Target, a phage tail protein: MKTLNSLNELIYQNRKVLNVSLNSFDVFMESGKLEAGSNKEDDNGLHYADYRYQVALQIENMHADRGGILLVLLHQWVTALEYRSDLDAPDIVTTVLTGQKLDVEMTLEVRDPIYLTRDDEGPIVIRGQKYSFGDHVLNVAESVTVTGSIKL

Starting design, a 71-residue minibinder: NPPSEPLTQAQYDAFLAELKELRKKFPGNDPQNIKPARVRFKRAVYKLRPDLSEDEVLDLFAELMAIIAAQ

Here is the predicted structure of the unmutated complex.
Amino acid sequence: MKTLNSLNELIYQNRKVLNVSLNSFDVFMESGKLEAGSNKEDDNGLHYADYRYQVALQIENMHADRGGILLVLLHQWVTALEYRSDLDAPDIVTTVLTGQKLDVEMTLEVRDPIYLTRDDEGPIVIRGQKYSFGDHVLNVAESVTVTGSIKL
Amino acid sequence: NPPSEPLTQAQYDAFLAELKELRKKFPGNDPQNIKPARVRFKRAVYKLRPDLSEDEVLDLFAELMAIIAAQ
């Protein structure tokens, strides 16, 4: 889940500017659907499917004066995303708390392409050919919050 | 500060129903489940009762969580 992880990394890398602790934000996915890929093989492998899913970012107790910086960072991140020209703009909701604090939630739909790599030892068989998951095996997302839609 | 007006029964029932749905989405007791449920619950409560203090909303959350856990 490259897109999910990149959002988590965005907040982590900017946590000092945002004045956000590691315990005050979460990035997670909710619902998702598989869509058919192009079934074309290129330098990235076989484009087998697209995973289209909801991503959520929640930040608790953020100081209100950091809202502008957050919006700029999120805008830059969203506009750099690929494969979502047909998807709705992000939804951002703030909840005003005491002490000039906010809870912030952004939700958006994203699309991650799924590529398969030819692998004679791979567990995936498509039209008599063996494949493995084309993303690097070490990139299982260690920072991803697992919500009930991911079964490992 | 004076306490906020009590919830109506209809509001109380609606908030309990909302939290039940949230607990279906976030069913564990670990922070990765509790935090998202809490944030969305606060959002839903403040939409109908923007007059409540954060402490009143968090107390309501704890009360309704205990009711759901007892089922």

The site lies mostly on the target's β-strands, where acidic residues (Asp26, Glu30, Glu60, Asp103 and Glu105) mix with nonpolar Phe28, Val93 and Leu97 and polar Gln58 and Thr95. The binder meets it chiefly through helix 2, with help from a loop and helix 3. All structures here are modeled, so every effect on binding is a prediction, not a measurement. Each mutant is made from and compared with the reference, the best design so far.

## Mutant 1: position 43

Tryptophan goes in place of Arg43, a helix 2 residue that rests on target Val93 and forms a salt bridge with target Glu105. The mutant is predicted to perform like the reference and is not kept. The indole lies against target Gln58, Asp103, Val104 and Glu105 and hydrogen-bonds to Asp103, perhaps offsetting the lost ion pair.

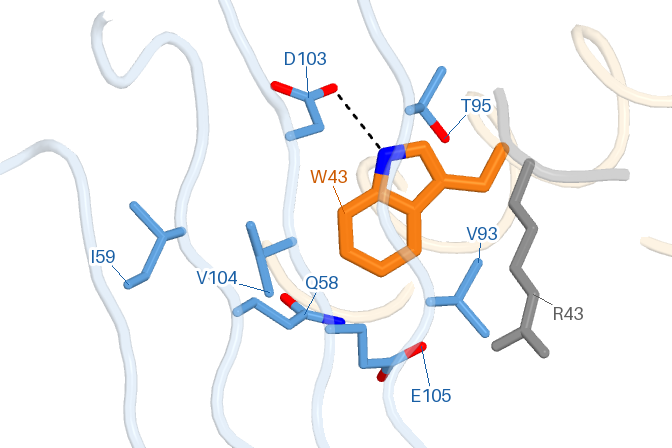
Tryptophan (orange) in place of Arg43 (gray), with target Gln58, Val93, Asp103 and Glu105 (blue). Throughout, dashed lines are the polar contacts of just the one model drawn; a bond that most other predictions lack is treated as absent in the text.

## Mutant 2: positions 38, 40 and 54

Threonine stands in place of Arg38, isoleucine in place of Arg40 and glutamine in place of Glu54. In the reference, Arg38 pairs with target Glu60 and Arg40 with target Glu30 and Glu105, while Glu54, on helix 3, touches target Leu97. Together, the substitutions appear to disfavor modeled binding. No reliable complex emerges, possibly because two acid-binding arginines are gone.

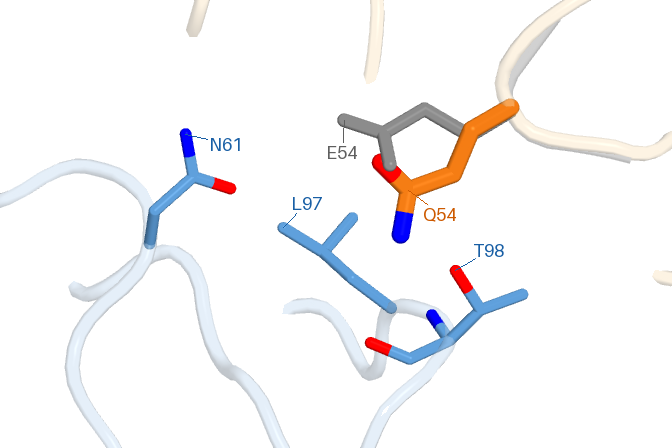
Glutamine in place of Glu54, overlaid on the reference pose near target Asn61, Leu97 and Thr98.

## Mutant 3: positions 36, 46 and 54

This mutant has valine in place of Pro36, arginine in place of Tyr46 and lysine in place of Glu54. The originals touch target Phe28, Thr95 and Leu97, respectively. If these substitutions are made, binding is expected to be poorer. The binder's placement is uncertain, so contacts cannot explain the loss.

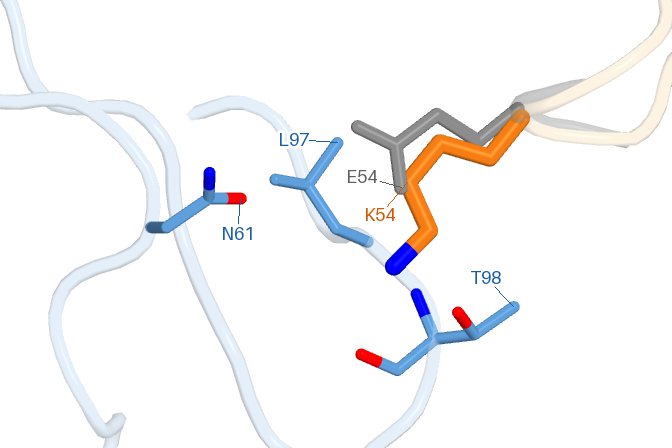
Lysine in place of Glu54, overlaid on the reference pose near target Leu97 and Thr98.

## Mutant 4: positions 32, 35 and 54

Asparagine goes in place of Gln32, histidine in place of Lys35 and arginine in place of Glu54. Gln32 has no steady partner, Lys35 bonds to target Asp26 and the backbone of target Asn23, and Glu54 meets target Leu97. The predicted consequence for complex formation is a loss. No dependable pose results, though histidine, shorter and mostly uncharged, may be a poor stand-in for lysine.

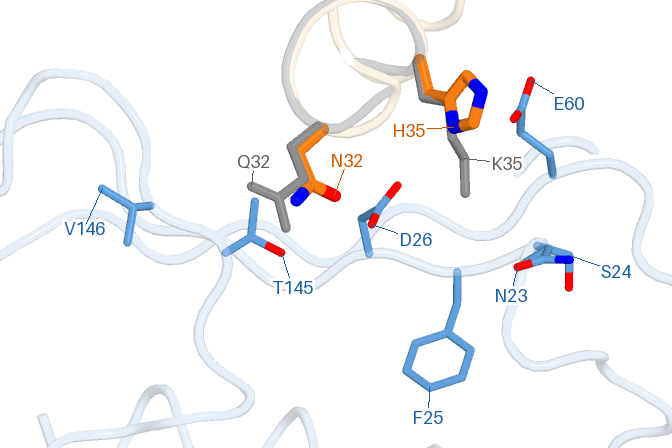
Histidine in place of Lys35 and asparagine in place of Gln32, overlaid on the reference pose near target Asn23 and Asp26.

## Mutant 5: positions 26, 38 and 40

Leucine stands in place of Phe26, a loop residue touching target Phe28, with proline in place of Arg38 and asparagine in place of Arg40, both partners of target glutamates. In this mutant, the computed interaction is weakened. The docking is unresolved, but lost charge and a proline within helix 2 are both plausible causes.

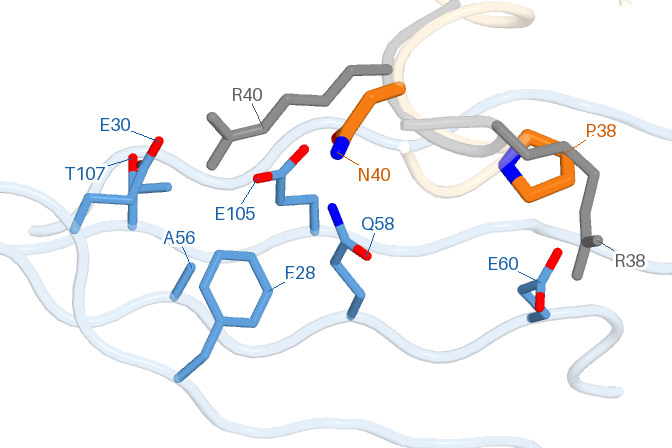
Asparagine in place of Arg40 and proline in place of Arg38, overlaid on the reference pose near target Glu30, Glu60 and Glu105.

## Mutant 6: positions 32, 35 and 40

Aspartate goes in place of Gln32, proline in place of Lys35 and leucine in place of Arg40. The lysine and arginine between them engage target Asn23, Asp26, Glu30 and Glu105. This binder is predicted to underperform the reference. It finds no convincing pose, perhaps because a less positive, proline-strained helix suits the acidic strands poorly.

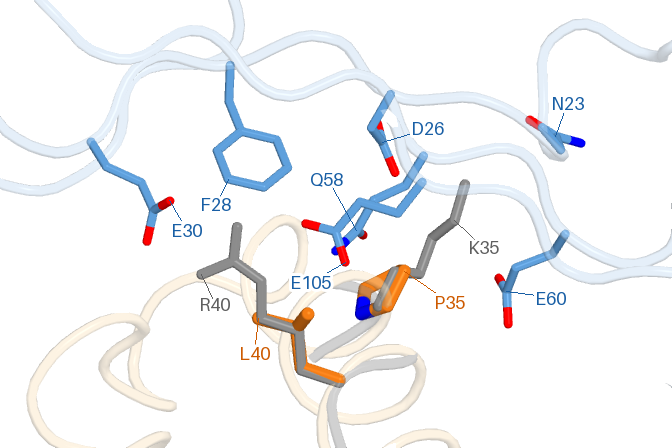
Leucine in place of Arg40 and proline in place of Lys35, overlaid on the reference pose near target Asp26, Glu30 and Glu105.

## Mutant 7: positions 32, 35 and 42

Alanine stands in place of Gln32, isoleucine in place of Lys35 and arginine in place of Lys42. Lys35 holds target Asn23 and Asp26, and Lys42 bridges target Glu60 and Asp103. As a set, these appear to disfavor predicted binding. Without a trustworthy complex, the missing amine at position 35 is only a suspect. The starting design remains the reference.

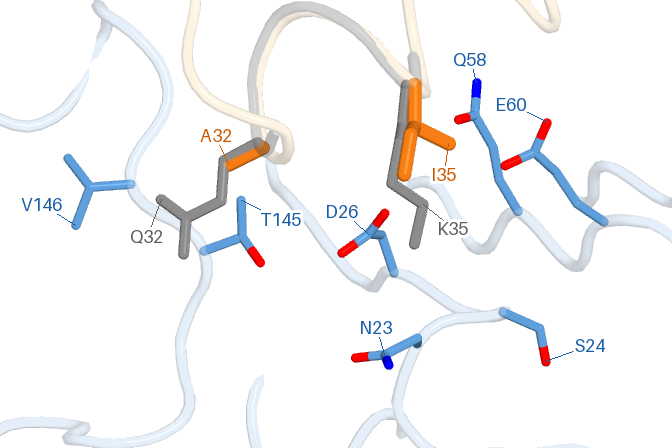
Isoleucine in place of Lys35 and alanine in place of Gln32, overlaid on the reference pose near target Asn23 and Asp26.

## Mutant 8: position 36

Binder Pro36 rests against target Phe28. With arginine in its place, binding is expected to be better. Arg36 keeps that contact and adds a salt bridge to target Asp26, while binder Gln32 gains a hydrogen bond to the same aspartate and binder Lys35 settles against target Glu60. Arginine probably suits this spot because it can lie along a ring and still reach an acid. This mutant becomes the reference.

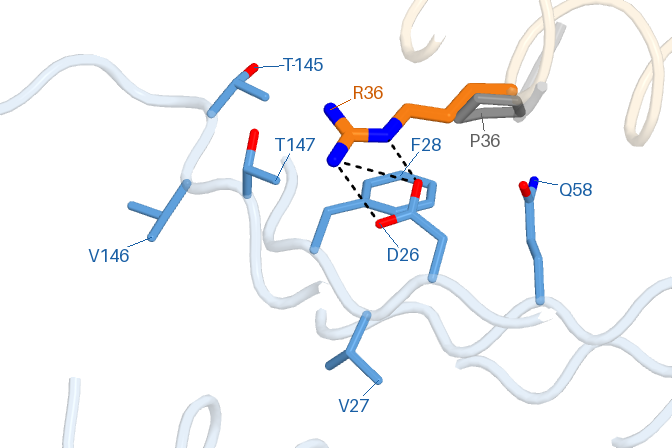
Arginine in place of Pro36, with target Asp26 and Phe28.

## Mutant 9: position 35

Isoleucine goes in place of Lys35, which now touches target Glu60 and hydrogen-bonds to the backbone of target Asn23. The computed result is a loss of binding. Ile35 only grazes Glu60, and binder Arg43 loses a salt bridge that it makes to target Asp91 in the reference. Lysine's reach and terminal amine seem to matter, consistent with mutants 4, 6 and 7.

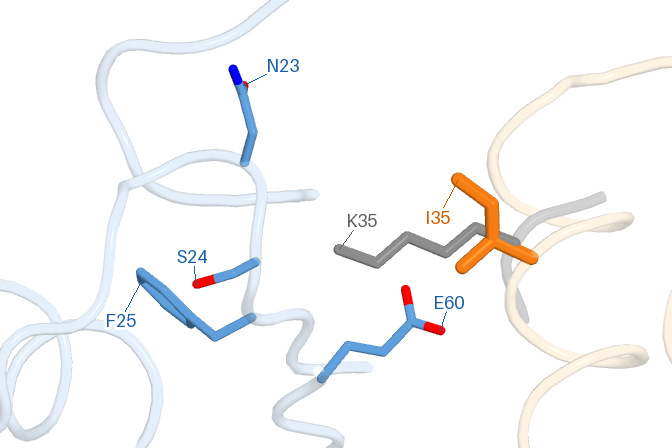
Isoleucine in place of Lys35, with target Asn23 and Glu60.

## Mutant 10: positions 26, 40 and 43

Methionine stands in place of Phe26, glutamate in place of Arg40 and serine in place of Arg43. The originals collectively contact target Phe28, Glu30, Asp91, Val93 and Glu105. Here the modeled interaction is greatly weakened. No secure pose is found, but removing two positive charges and setting an acid near target glutamates probably turns attraction into repulsion.

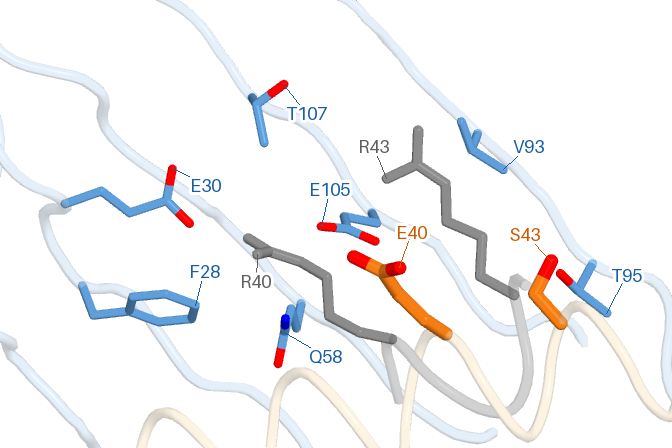
Glutamate in place of Arg40 and serine in place of Arg43, with target Glu30, Val93 and Glu105.

## Mutant 11: positions 39, 54 and 62

Isoleucine goes in place of Val39, glutamine in place of Glu54 and aspartate in place of Ala62. Val39 sits on target Gln58 and Glu60, Glu54 meets target Leu97, and Ala62, on helix 3, has no lasting contact. This binder is predicted to match the reference and is set aside. Ile39 reaches only valine's partners, which may explain the lack of gain. Gln54 hydrogen-bonds to target Asn61, and Asp62 stays unengaged.

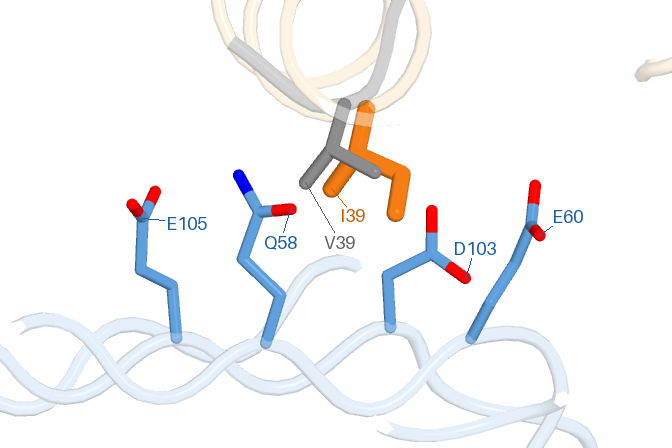
Isoleucine in place of Val39, with target Gln58 and Glu60.

## Mutant 12: positions 25, 36 and 43

Glutamate stands in place of Lys25, lysine in place of Arg36 and tyrosine in place of Arg43. Lys25, on helix 1, pairs with target Glu30, Arg36 with target Asp26, and Arg43 with target Asp91 and Glu105. Together, the substitutions appear to disfavor modeled binding strongly. The pose is uncertain. Charge reversal beside target Glu30 may contribute, but its effect is not isolated.

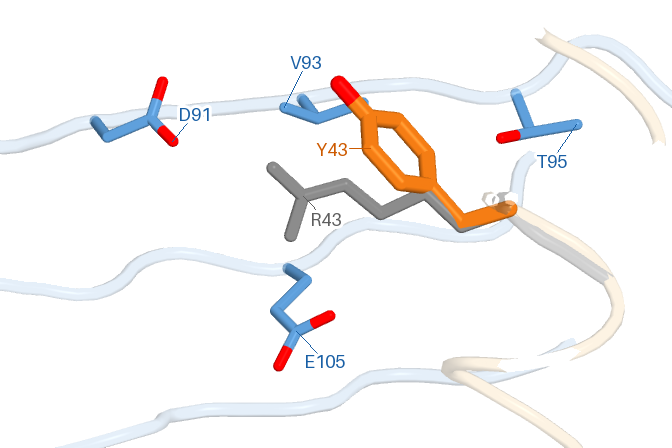
Tyrosine in place of Arg43, overlaid on the reference pose near target Asp91, Val93 and Glu105.

## Mutant 13: position 43

Binder Arg43 touches target Val93 and bridges target Asp91 and Glu105. With lysine in its place, binding is expected to be comparable. Lys43 retains Val93 and Glu105 as partners, suggesting that the Asp91 bridge adds little. The reference keeps its arginine.

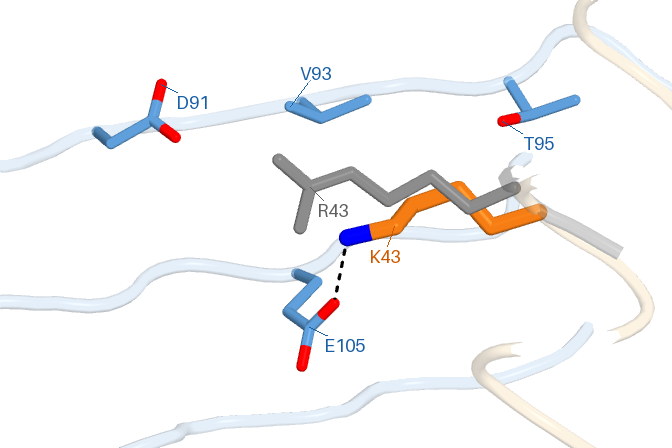
Lysine in place of Arg43, with target Asp91, Val93 and Glu105.

## Mutant 14: positions 32, 39 and 52

Arginine goes in place of Gln32, phenylalanine in place of Val39 and methionine in place of Leu52. Gln32 hydrogen-bonds to target Asp26, Val39 touches target Gln58 and Glu60, and Leu52, in a loop, has no steady partner. The predicted consequence is a large gain, and all three are carried forward.

Arg32 forms a salt bridge with target Asp26. Phe39 keeps valine's contacts and extends across target Asp103, Val104 and Glu105, while Met52 stays out of the interface. Broader packing and the new ion pair probably outweigh the contacts lost by binder Lys35 and Arg43, though no substitution can be credited alone.

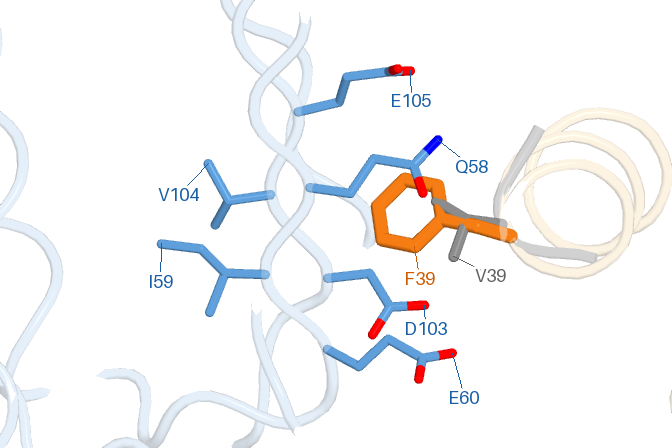
Phenylalanine in place of Val39, with target Gln58, Glu60, Asp103, Val104 and Glu105.

## Mutant 15: position 62

Asparagine stands in place of Ala62, which has no consistent contact with the target. In this mutant, the computed interaction is preserved. Asn62 also finds no partner, the likely reason for its neutrality, and the reference is unchanged.

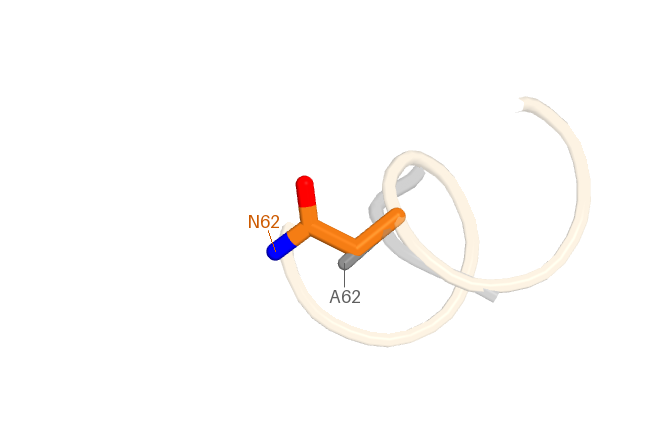
Asparagine in place of Ala62, with no target residue near enough to show.

## Mutant 16: positions 14, 46 and 62

Leucine goes in place of Ala14 on helix 1, lysine in place of Tyr46 and asparagine in place of Ala62. Only Tyr46 steadily touches the target, at Thr95. This binder is predicted to outperform the reference and replaces it. Lys46 keeps that contact, and binder Glu54 gains packing against target Leu97 and a hydrogen bond to target Thr98. Leu14 and Asn62 remain outside the interface. Since Asn62 alone is neutral, Lys46 or Leu14 may help seat helix 3.

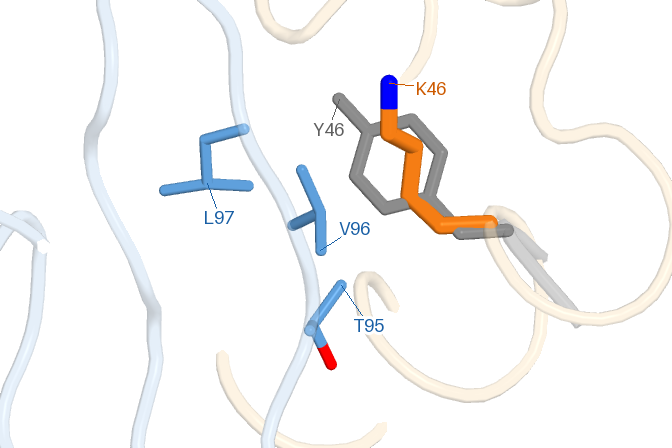
Lysine in place of Tyr46, with target Thr95, Val96 and Leu97.

## Mutant 17: positions 32, 40 and 54

Lysine stands in place of Arg32, tyrosine in place of Arg40 and leucine in place of Glu54. Arg32 pairs with target Asp26 and Arg40 with target Glu30 and Glu105, while Glu54 engages target Leu97 and Thr98. If these substitutions are made, binding is expected to be poorer. Lys32 has no stable partner, and Leu54 merely brushes the target. Tyr40 hydrogen-bonds to target Gln58 and Glu105, and binder Lys46 to the backbone of target Leu97, apparently too little to repay the lost contacts.

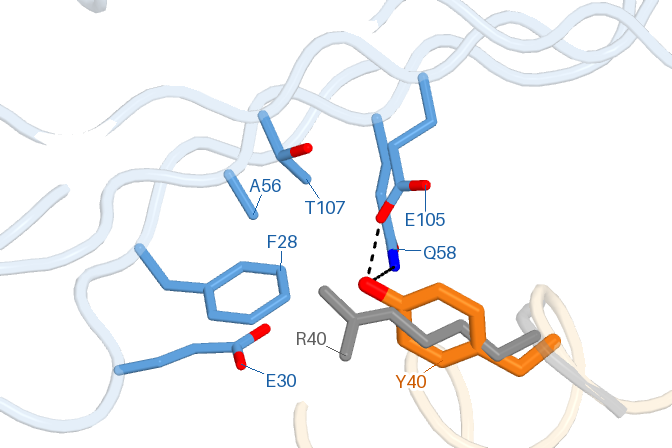
Tyrosine in place of Arg40, with target Glu30, Gln58 and Glu105.

## The resulting design

The best design is mutant 16, predicted to bind far better than the start. It carries Leu14, Arg32, Arg36, Phe39, Lys46, Met52 and Asn62, and its interface is modeled with confidence.

Final sequence: NPPSEPLTQAQYDLFLAELKELRKKFPGNDPRNIKRARFRFKRAVKKLRPDMSEDEVLDLFNELMAIIAAQ

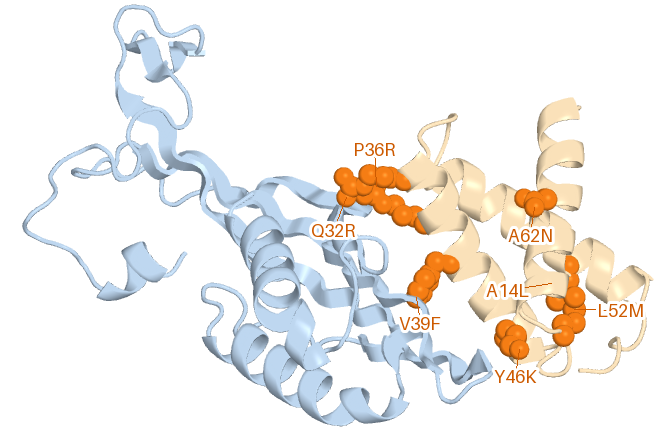
The final complex, with the target pale blue, the binder pale orange and the substituted side chains as orange spheres.

The predictions favor a helix that presents long, positive side chains to this target's acidic strands. Binder Arg32 and Arg36 meet target Asp26, Arg40 meets target Glu30 and Glu105, Lys42 meets target Glu60 and Asp103, and Lys35 reaches target Glu60 and the Asn23 backbone. Single substitutions give the clearest support to Arg36 and Lys35.

Packing accompanies these charges: binder Phe26 and Arg36 cover target Phe28, and Phe39, part of the largest predicted gain, spans the middle of the site. At the edge, binder Lys46 and Glu54 engage target Thr95, Leu97 and Thr98. Binder position 43 accepts arginine, lysine or tryptophan, and position 62 seems indifferent. The predictions argue against replacing Lys35 and, on the evidence of combined substitutions only, against removing Arg40, putting proline at position 35 or 38, or facing the target's glutamates with acidic side chains.